# Shaping a minibinder against a rhodanese domain-containing protein

The target, a rhodanese domain-containing protein from Tigriopus californicus: MADYTYQDLHEAVVSGDAVVIDIRNKKELEETGQIPNSHCIPISCLEKAFKMDQDTFLQEYGFDKPAKETSRKLVVSDFKGQRVPEAVDLLKKSGYEDVRPYKGGFEDWKQHNGPIEQYR

The starting binder, 65 residues long: QSYKEVKEVENEKGLTLELYWFERKGKYVPWLVYQKDGDIYMRNLGLVDTEEEAIEAYKKAVEEQ

Folding the sequences together gives this model.
């Protein structure tokens, strides 16, 4: 699939159509903020997170585990995309074949003056 | 399309309400919006059925801010 541009992701985010997983560590999000309504699942936790059942995932992360056949846009984001290829591989192996990277990451978001959510 | 910007409501704190339309669910997506240190901040206020509910969510969020 084609990578997300800033404009396409911003539209999907503000309209509620994207599920964005930020694979940075929580400390990184604390320092920079995050893409609005994105969910922090650090790369080191990602495989374990997506092996959880729905109820456990919801309790641990506070949002519904994405359905594998969902029409929702499942997006992975990093700061500059360095860890994104590993995350995409993990999610595809977990059955999420339509997962898309935001390779520009939070850096690109800031460069476009993207709105920020304060982490926690 | 998947969004509709409906209106801004501003108060004395520089906080505004931006309202988008989530077409797949047929609901509004209200956001609390403000600027801090040259950056734009947004906080999701949930999903609501009417603009009136969005304004109520906004007023509650302003009190908590």
């Amino acid at each position: 699939m084609a990578d997300y541009t800033y404009q396409d992701l911003h539209e999907a985010v503000v309209s509620g159509d994207a599920v964005v997983i930020d694979i940075r560590n929580k400390k990184e999000l604390e320092e920079t903020g995050q893409i609005p309504n994105s969910h922090c699942i650090p790369i080191s936790c990602l495989e374990k997170a997506f092996k959880m059942d729905q109820d456990t995932f919801l309790q641990e992360y506070g949002f519904d585990k994405p359905a594998k056949e969902t029409s929702r846009k499942l997006v992975v984001s990093d700061f500059k995309g360095q860890r994104v290829p590993e995350a995409v591989d993990l999610l595809k192996k977990s059955g999420y074949e339509d997962v898309r990277p935001y390779k520009g990451g939070f850096e690109d978001w800031k460069q476009h003056n993207g709105p920020i959510e304060q982490y926690r | 399309q998947s969004y509709k910007e409906v209106k801004e409501v501003e108060n004395e704190k520089g906080l505004t309400l931006e309202l988008y339309w989530f077409e797949r669910k047929g609901k509004y997506v209200p956001w609390l919006v403000y600027q801090k240190d040259g950056d734009i901040y947004m906080r999701n206020l949930g999903l609501v059925d009417t603009e009136e509910e969005a304004i109520e969510a906004y007023k509650k969020a302003v009190e908590e801010q």

The site includes the end of a target helix (V13, V14, S15), the following loop (G16, D17), and loops carrying P36, N37 and P115 to Q118. The binder lays its strands across this surface. All structures and binding outcomes here come from computation, and none has been measured.

Each design applies swaps to the reference, the best binder so far, which at first is the starting sequence.

## V29->D

Q: What does aspartate do at position 29, on the binder's third strand?

A: The design is predicted to bind more weakly. V29 only grazes target V14 and S15, and D29 makes no lasting contact. The binder shifts: its W31 reaches target E117, but its Y20 and F22 lose packing along target V14 to G16.

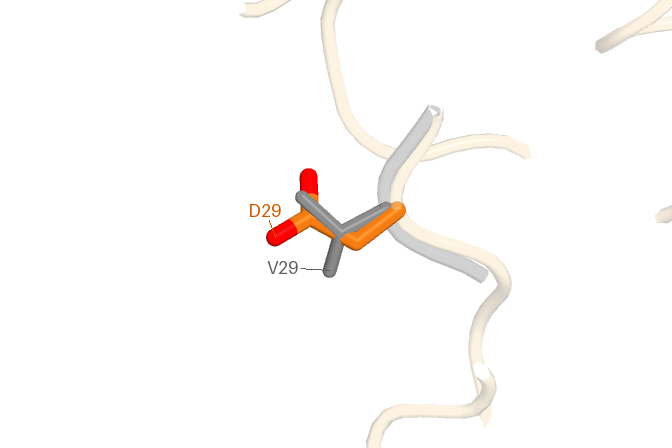
V29->D, with the old side chain gray and the new orange; target residues, blue in close-ups, are too distant to appear. The close-ups each come from a single predicted structure, whose polar contacts are dashed; the text follows the consensus of the predictions, so the two can differ.

## Y20->G/F22->Y

Q: How do these two swaps on the second strand fare?

A: Predicted binding is far weaker. G20 hardly reaches target V14, and Y22 keeps target G16 but loses S15 and D17. Binder M42 also leaves target V14, although binder Y3 arrives there. Lost nonpolar cover may be the cost, but neither swap is tested alone.

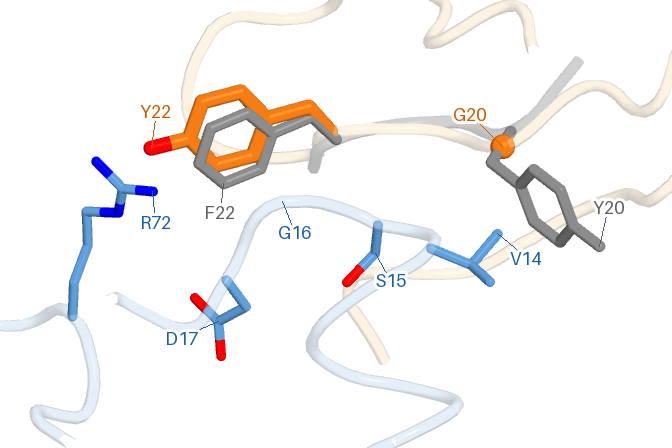
Y20->G/F22->Y beside target V14, S15, G16 and D17.

## V29->K

Q: What about a positive charge at position 29?

A: By the model, binding is far less likely. K29 just brushes target N37, while binder F22 loses target G16 and D17, and binder W31 loses target V13. Charge of either sign seems to disturb the neighbouring aromatic packing.

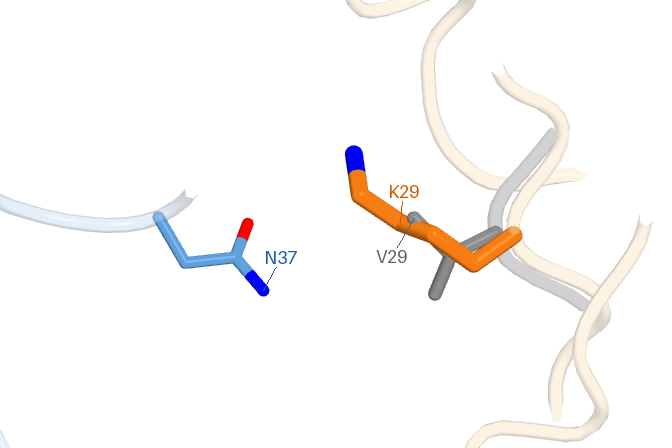
V29->K near target N37.

## R24->L/Y41->F

Q: What happens when two side chains become less polar?

A: Predicted binding is about the same, and the reference stays. L24 gives up the salt bridge to target D17 but packs against target R72, whose charge sits close to R24's in the reference. Lost attraction and relieved repulsion may cancel. F41 keeps tyrosine's contacts with target I116 and Q118.

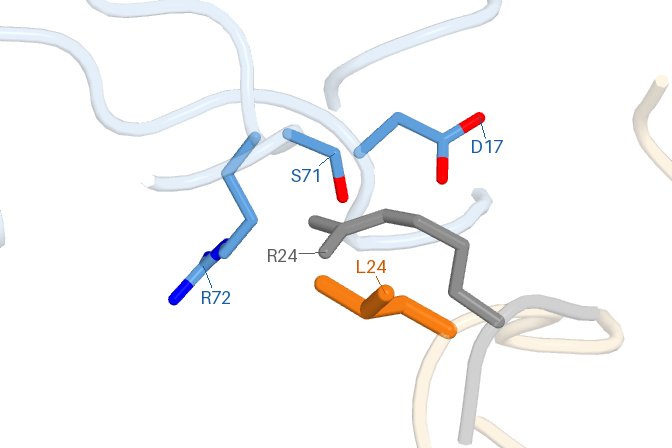
R24->L with target D17, S71 and R72.

## Y20->F/R24->K

Q: How does a pair of conservative swaps compare?

A: This design is predicted to bind more weakly. F20 still rests on target V14, and K24 keeps the salt bridge to target D17 while adding a hydrogen bond to the target's S71 backbone. The contacts do not explain the decline.

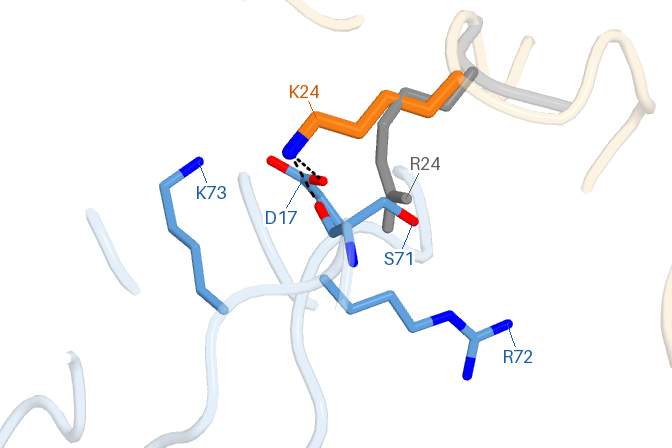
R24->K among target D17, S71, R72 and K73.

## W31->I/Y34->N/Y41->M

Q: What follows from replacing three aromatic residues?

A: The model finds binding far less likely and cannot place the binder reliably. In the reference, W31 covers target V13, V14, P36 and N37 and hydrogen-bonds to the V14 backbone. Binder Y41 lies against target I116 and Q118, and binder Y34 skims the latter. Smaller side chains probably cannot fill this space, though the blame cannot be divided.

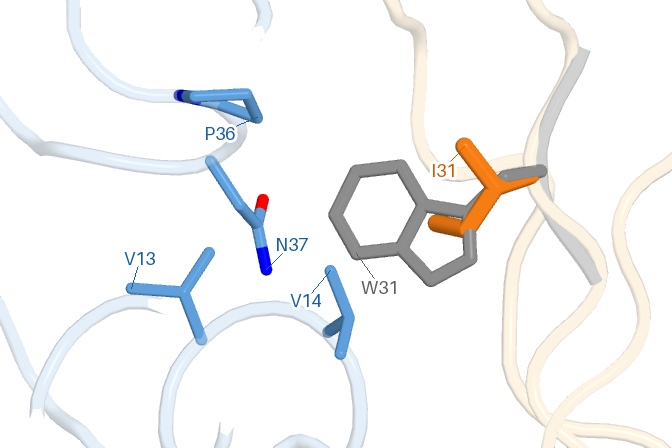
W31->I, overlaid on the earlier pose, with target V13, V14, P36 and N37.

## R24->K/V29->Y/I40->Q

Q: How does a ring at 29 fare alongside two other swaps?

A: Weaker binding is predicted. Y29 gains packing on target V14 to G16 and a hydrogen bond to target N37, which binder N44 no longer touches. K24 keeps the salt bridge and Q40 the backbone bond. Added contacts evidently guarantee nothing, and the cause is unclear.

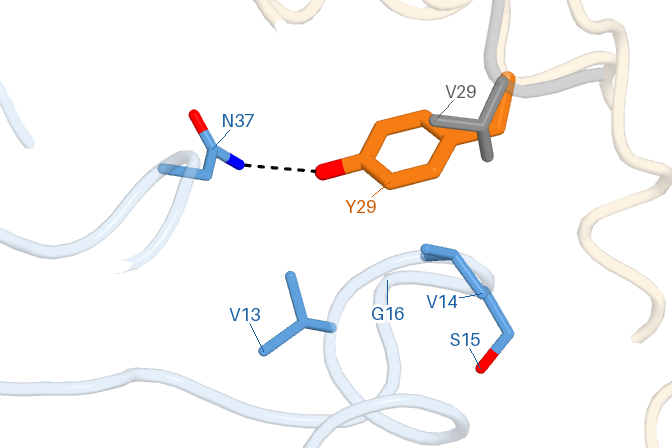
V29->Y with target V14, S15, G16 and N37.

## W21->F/D39->N/I40->M

Q: What comes of this trio, which neutralizes a charge?

A: It is less likely to bind, by the model. N39 loses the salt bridge to target K110, F21 loses a faint touch on target S15, and M40 preserves isoleucine's contacts. The missing charge pair is a plausible cause, but is not isolated.

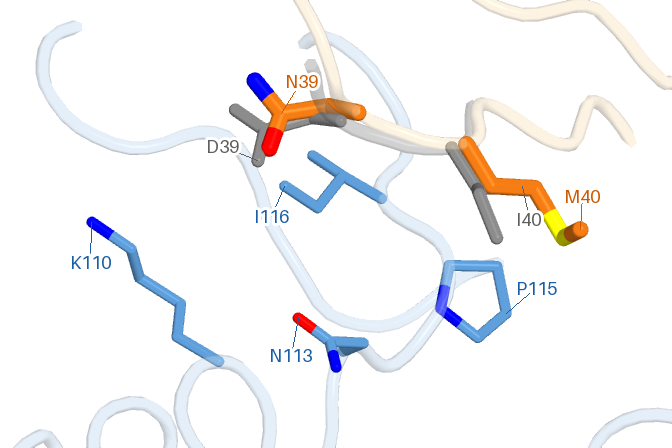
D39->N/I40->M near target K110, P115 and I116.

## R24->E/V29->S/Y41->L

Q: What if the charge at 24 reverses while two side chains shrink?

A: Predicted binding weakens. E24 forms a salt bridge with target R72 in place of D17, S29 has no stable partner, and L41 loses target Q118. Binder W31 also loses target V13 and its hydrogen bond to target V14. The new charge pair apparently cannot compensate.

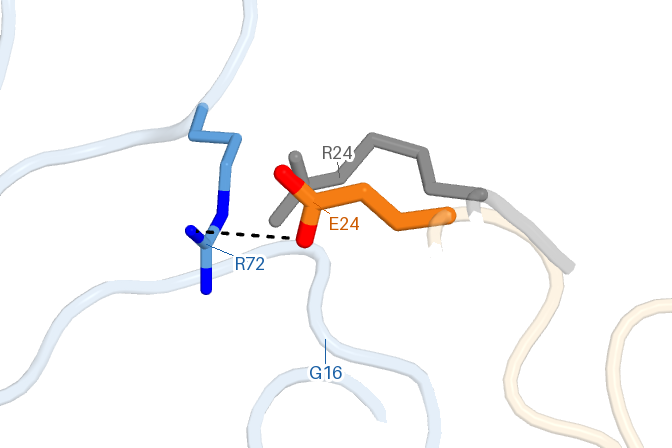
R24->E beside target G16 and R72.

## N44->R

Q: What does arginine do at 44, on the fourth strand?

A: The design is predicted to bind more tightly and becomes the reference. Both side chains lie against target N37, so the contacts offer no clear reason. Arginine's longer reach and hydrogen-bond donors may suit this polar spot.

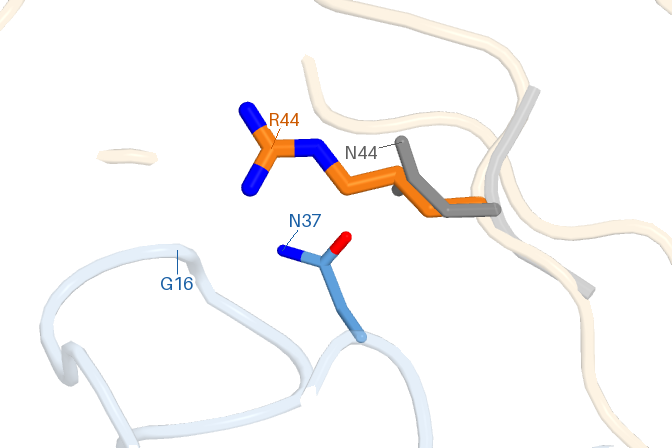
N44->R with target G16 and N37.

## F22->I/M42->Y

Q: What if one ring is removed and another added?

A: Predicted binding tightens, and both swaps carry forward. I22 contacts target V14 and S15 instead of S15 to D17. Y42 keeps target P115 and the backbone bond to I116, but not V14 or P36.

The binder also repositions. Its S2 and Y3 now hydrogen-bond to target E11 and H10 respectively, while its Y20 and W31 lose contacts around target V13 and V14. The new hold on the helix may explain the gain, which neither swap can claim alone.

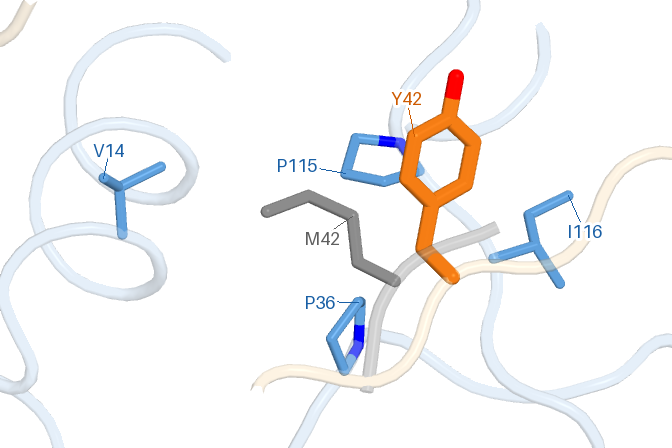
M42->Y among target V14, P36, P115 and I116.

## K25->R

Q: How does one positive residue compare with another in this binder loop?

A: Arginine makes binding less likely, by the model. R25 keeps the salt bridge to target D17 and the bond to the S15 backbone, and adds one to target G16. It loses lysine's packing against target S15, which may matter more.

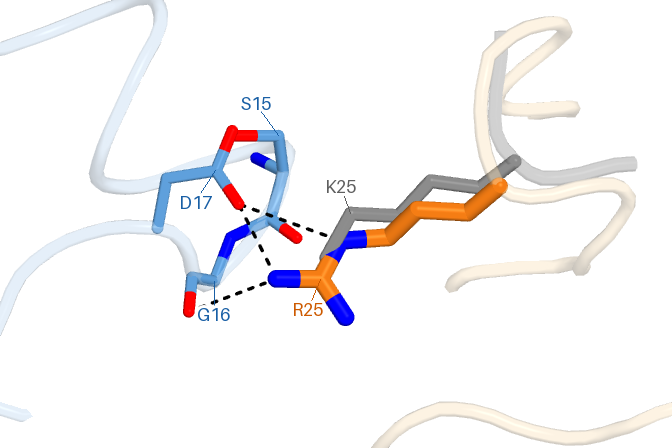
K25->R beside target S15, G16 and D17.

## I55->L

Q: What does a swap in the binder's helix do?

A: Predicted binding is essentially unchanged, so I55 stays. Neither side chain has a lasting target contact, which probably explains the indifference, although binder I22 slips off target V14.

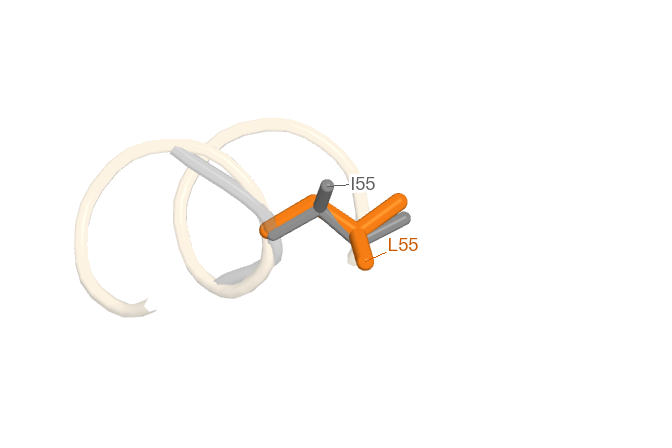
I55->L, with no target residue near enough to draw.

## E18->Q/I40->Q/L47->F

Q: How do two glutamines and a loop phenylalanine fare?

A: Together they are predicted to bind more tightly, and all three join the reference. Where L47 only grazes target S15, F47 lies against S15 and G16, plausibly because a flat ring fits over glycine's exposed backbone. Q18 and Q40 have little or no target contact, but their contribution cannot be excluded.

Elsewhere, binder Y20 and W31 regain target V14 and V13 respectively, and binder R44 hydrogen-bonds to target N37. Binder Y3, I22 and K25 each give up some packing.

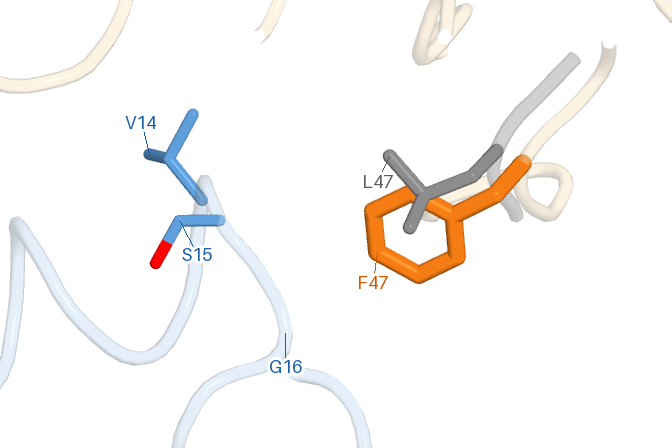
L47->F with target V14, S15 and G16.

## I22->P/F47->A

Q: What happens with proline at 22 and alanine at 47?

A: The model predicts far weaker binding. P22 still meets target S15, but A47 loses the ring's contacts. Polar links from binder R24, K25 and R44 to target D17, S15 and N37 also disappear. Both a distorted strand and the missing ring could contribute.

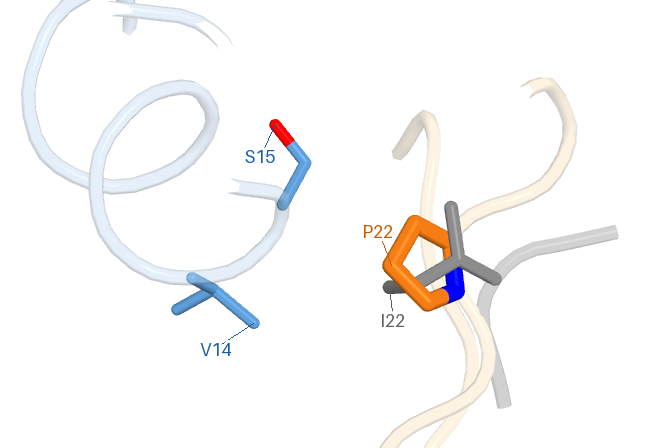
I22->P near target V14 and S15.

## Y3->G

Q: What is the effect of glycine near the binder's N terminus?

A: The design is expected to bind more weakly. Y3 hydrogen-bonds to target H10 and packs against E11 and V14, whereas G3 holds nothing. Binder S2 loses a bond to target E11, and a new one from binder Q1 seems insufficient to repair the damage.

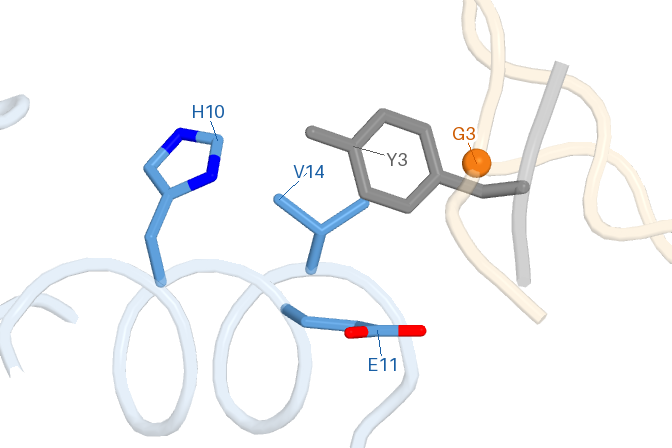
Y3->G with target H10, E11 and V14.

## R44->Y

Q: How does tyrosine compare with arginine at 44?

A: Binding becomes less likely, by the model. Y44 still touches target N37 but lacks arginine's hydrogen bonds to it and to the target's V13 backbone. Asparagine also lacks them, which suggests that this position rewards a long, flexible donor.

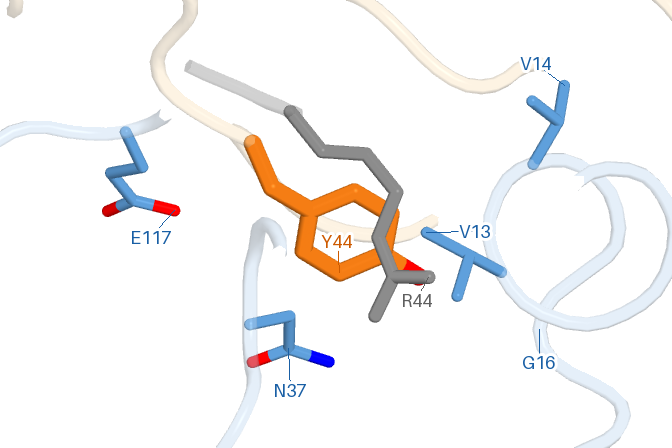
R44->Y among target V13, V14, N37 and E117.

## Y3->L

Q: And leucine at position 3?

A: It is predicted to bind more weakly than the reference. L3 retains target V14 but loses H10 and E11, and binder S2 loses its backbone bond to target E11. Nonpolar bulk apparently does only part of tyrosine's job.

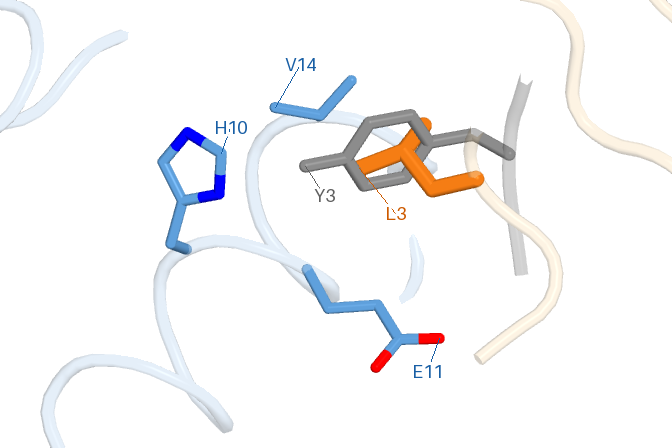
Y3->L beside target H10, E11 and V14.

## Y42->P

Q: What does proline do in the fourth strand?

A: By the model, the design is far less likely to bind, and no dependable arrangement emerges. Y42 rests on target P115 and pairs backbone to backbone with target I116. Proline has no amide hydrogen and fits strands poorly, so it probably disrupts that pairing.

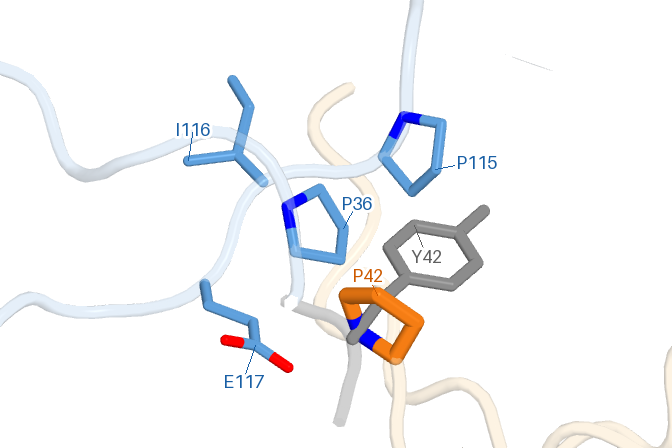
Y42->P, overlaid on the earlier pose, with target P36, P115, I116 and E117.

## What this target wants

The best design combines E18->Q/F22->I/I40->Q/M42->Y/N44->R/L47->F. It is predicted to bind far more tightly than the start, with a confidently modelled interface.

Its sequence: QSYKEVKEVENEKGLTLQLYWIERKGKYVPWLVYQKDGDQYYRRLGFVDTEEEAIEAYKKAVEEQ

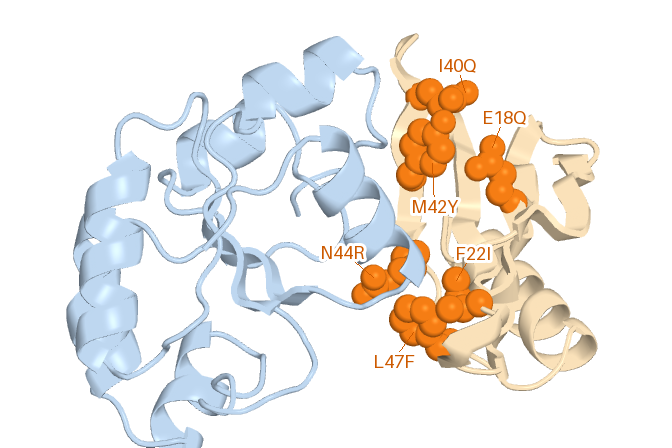
The final complex, with the target pale blue, the binder pale orange and the changed side chains as orange spheres.

The predictions favor an aromatic binder face: W31 over target V13, V14 and P36, Y20 on target V14, and F47 on target S15 and G16. Along the target's P115 to Q118 loop, they favor rings at binder positions 34, 41 and 42, with the backbone at 42 free to bond to target I116. Most of these preferences rest on combined swaps.

Around that face, single swaps support tyrosine at binder position 3 for target H10, E11 and V14, lysine at 25 for target S15 and D17, and arginine at 44 for target N37 and the V13 backbone. Binder R24 also pairs with target D17 but appears more replaceable.

The predictions disfavor charge at binder position 29, proline in the contacting strands, and stripping rings from the aromatic face, although isoleucine at 22 is favored when paired with tyrosine at 42.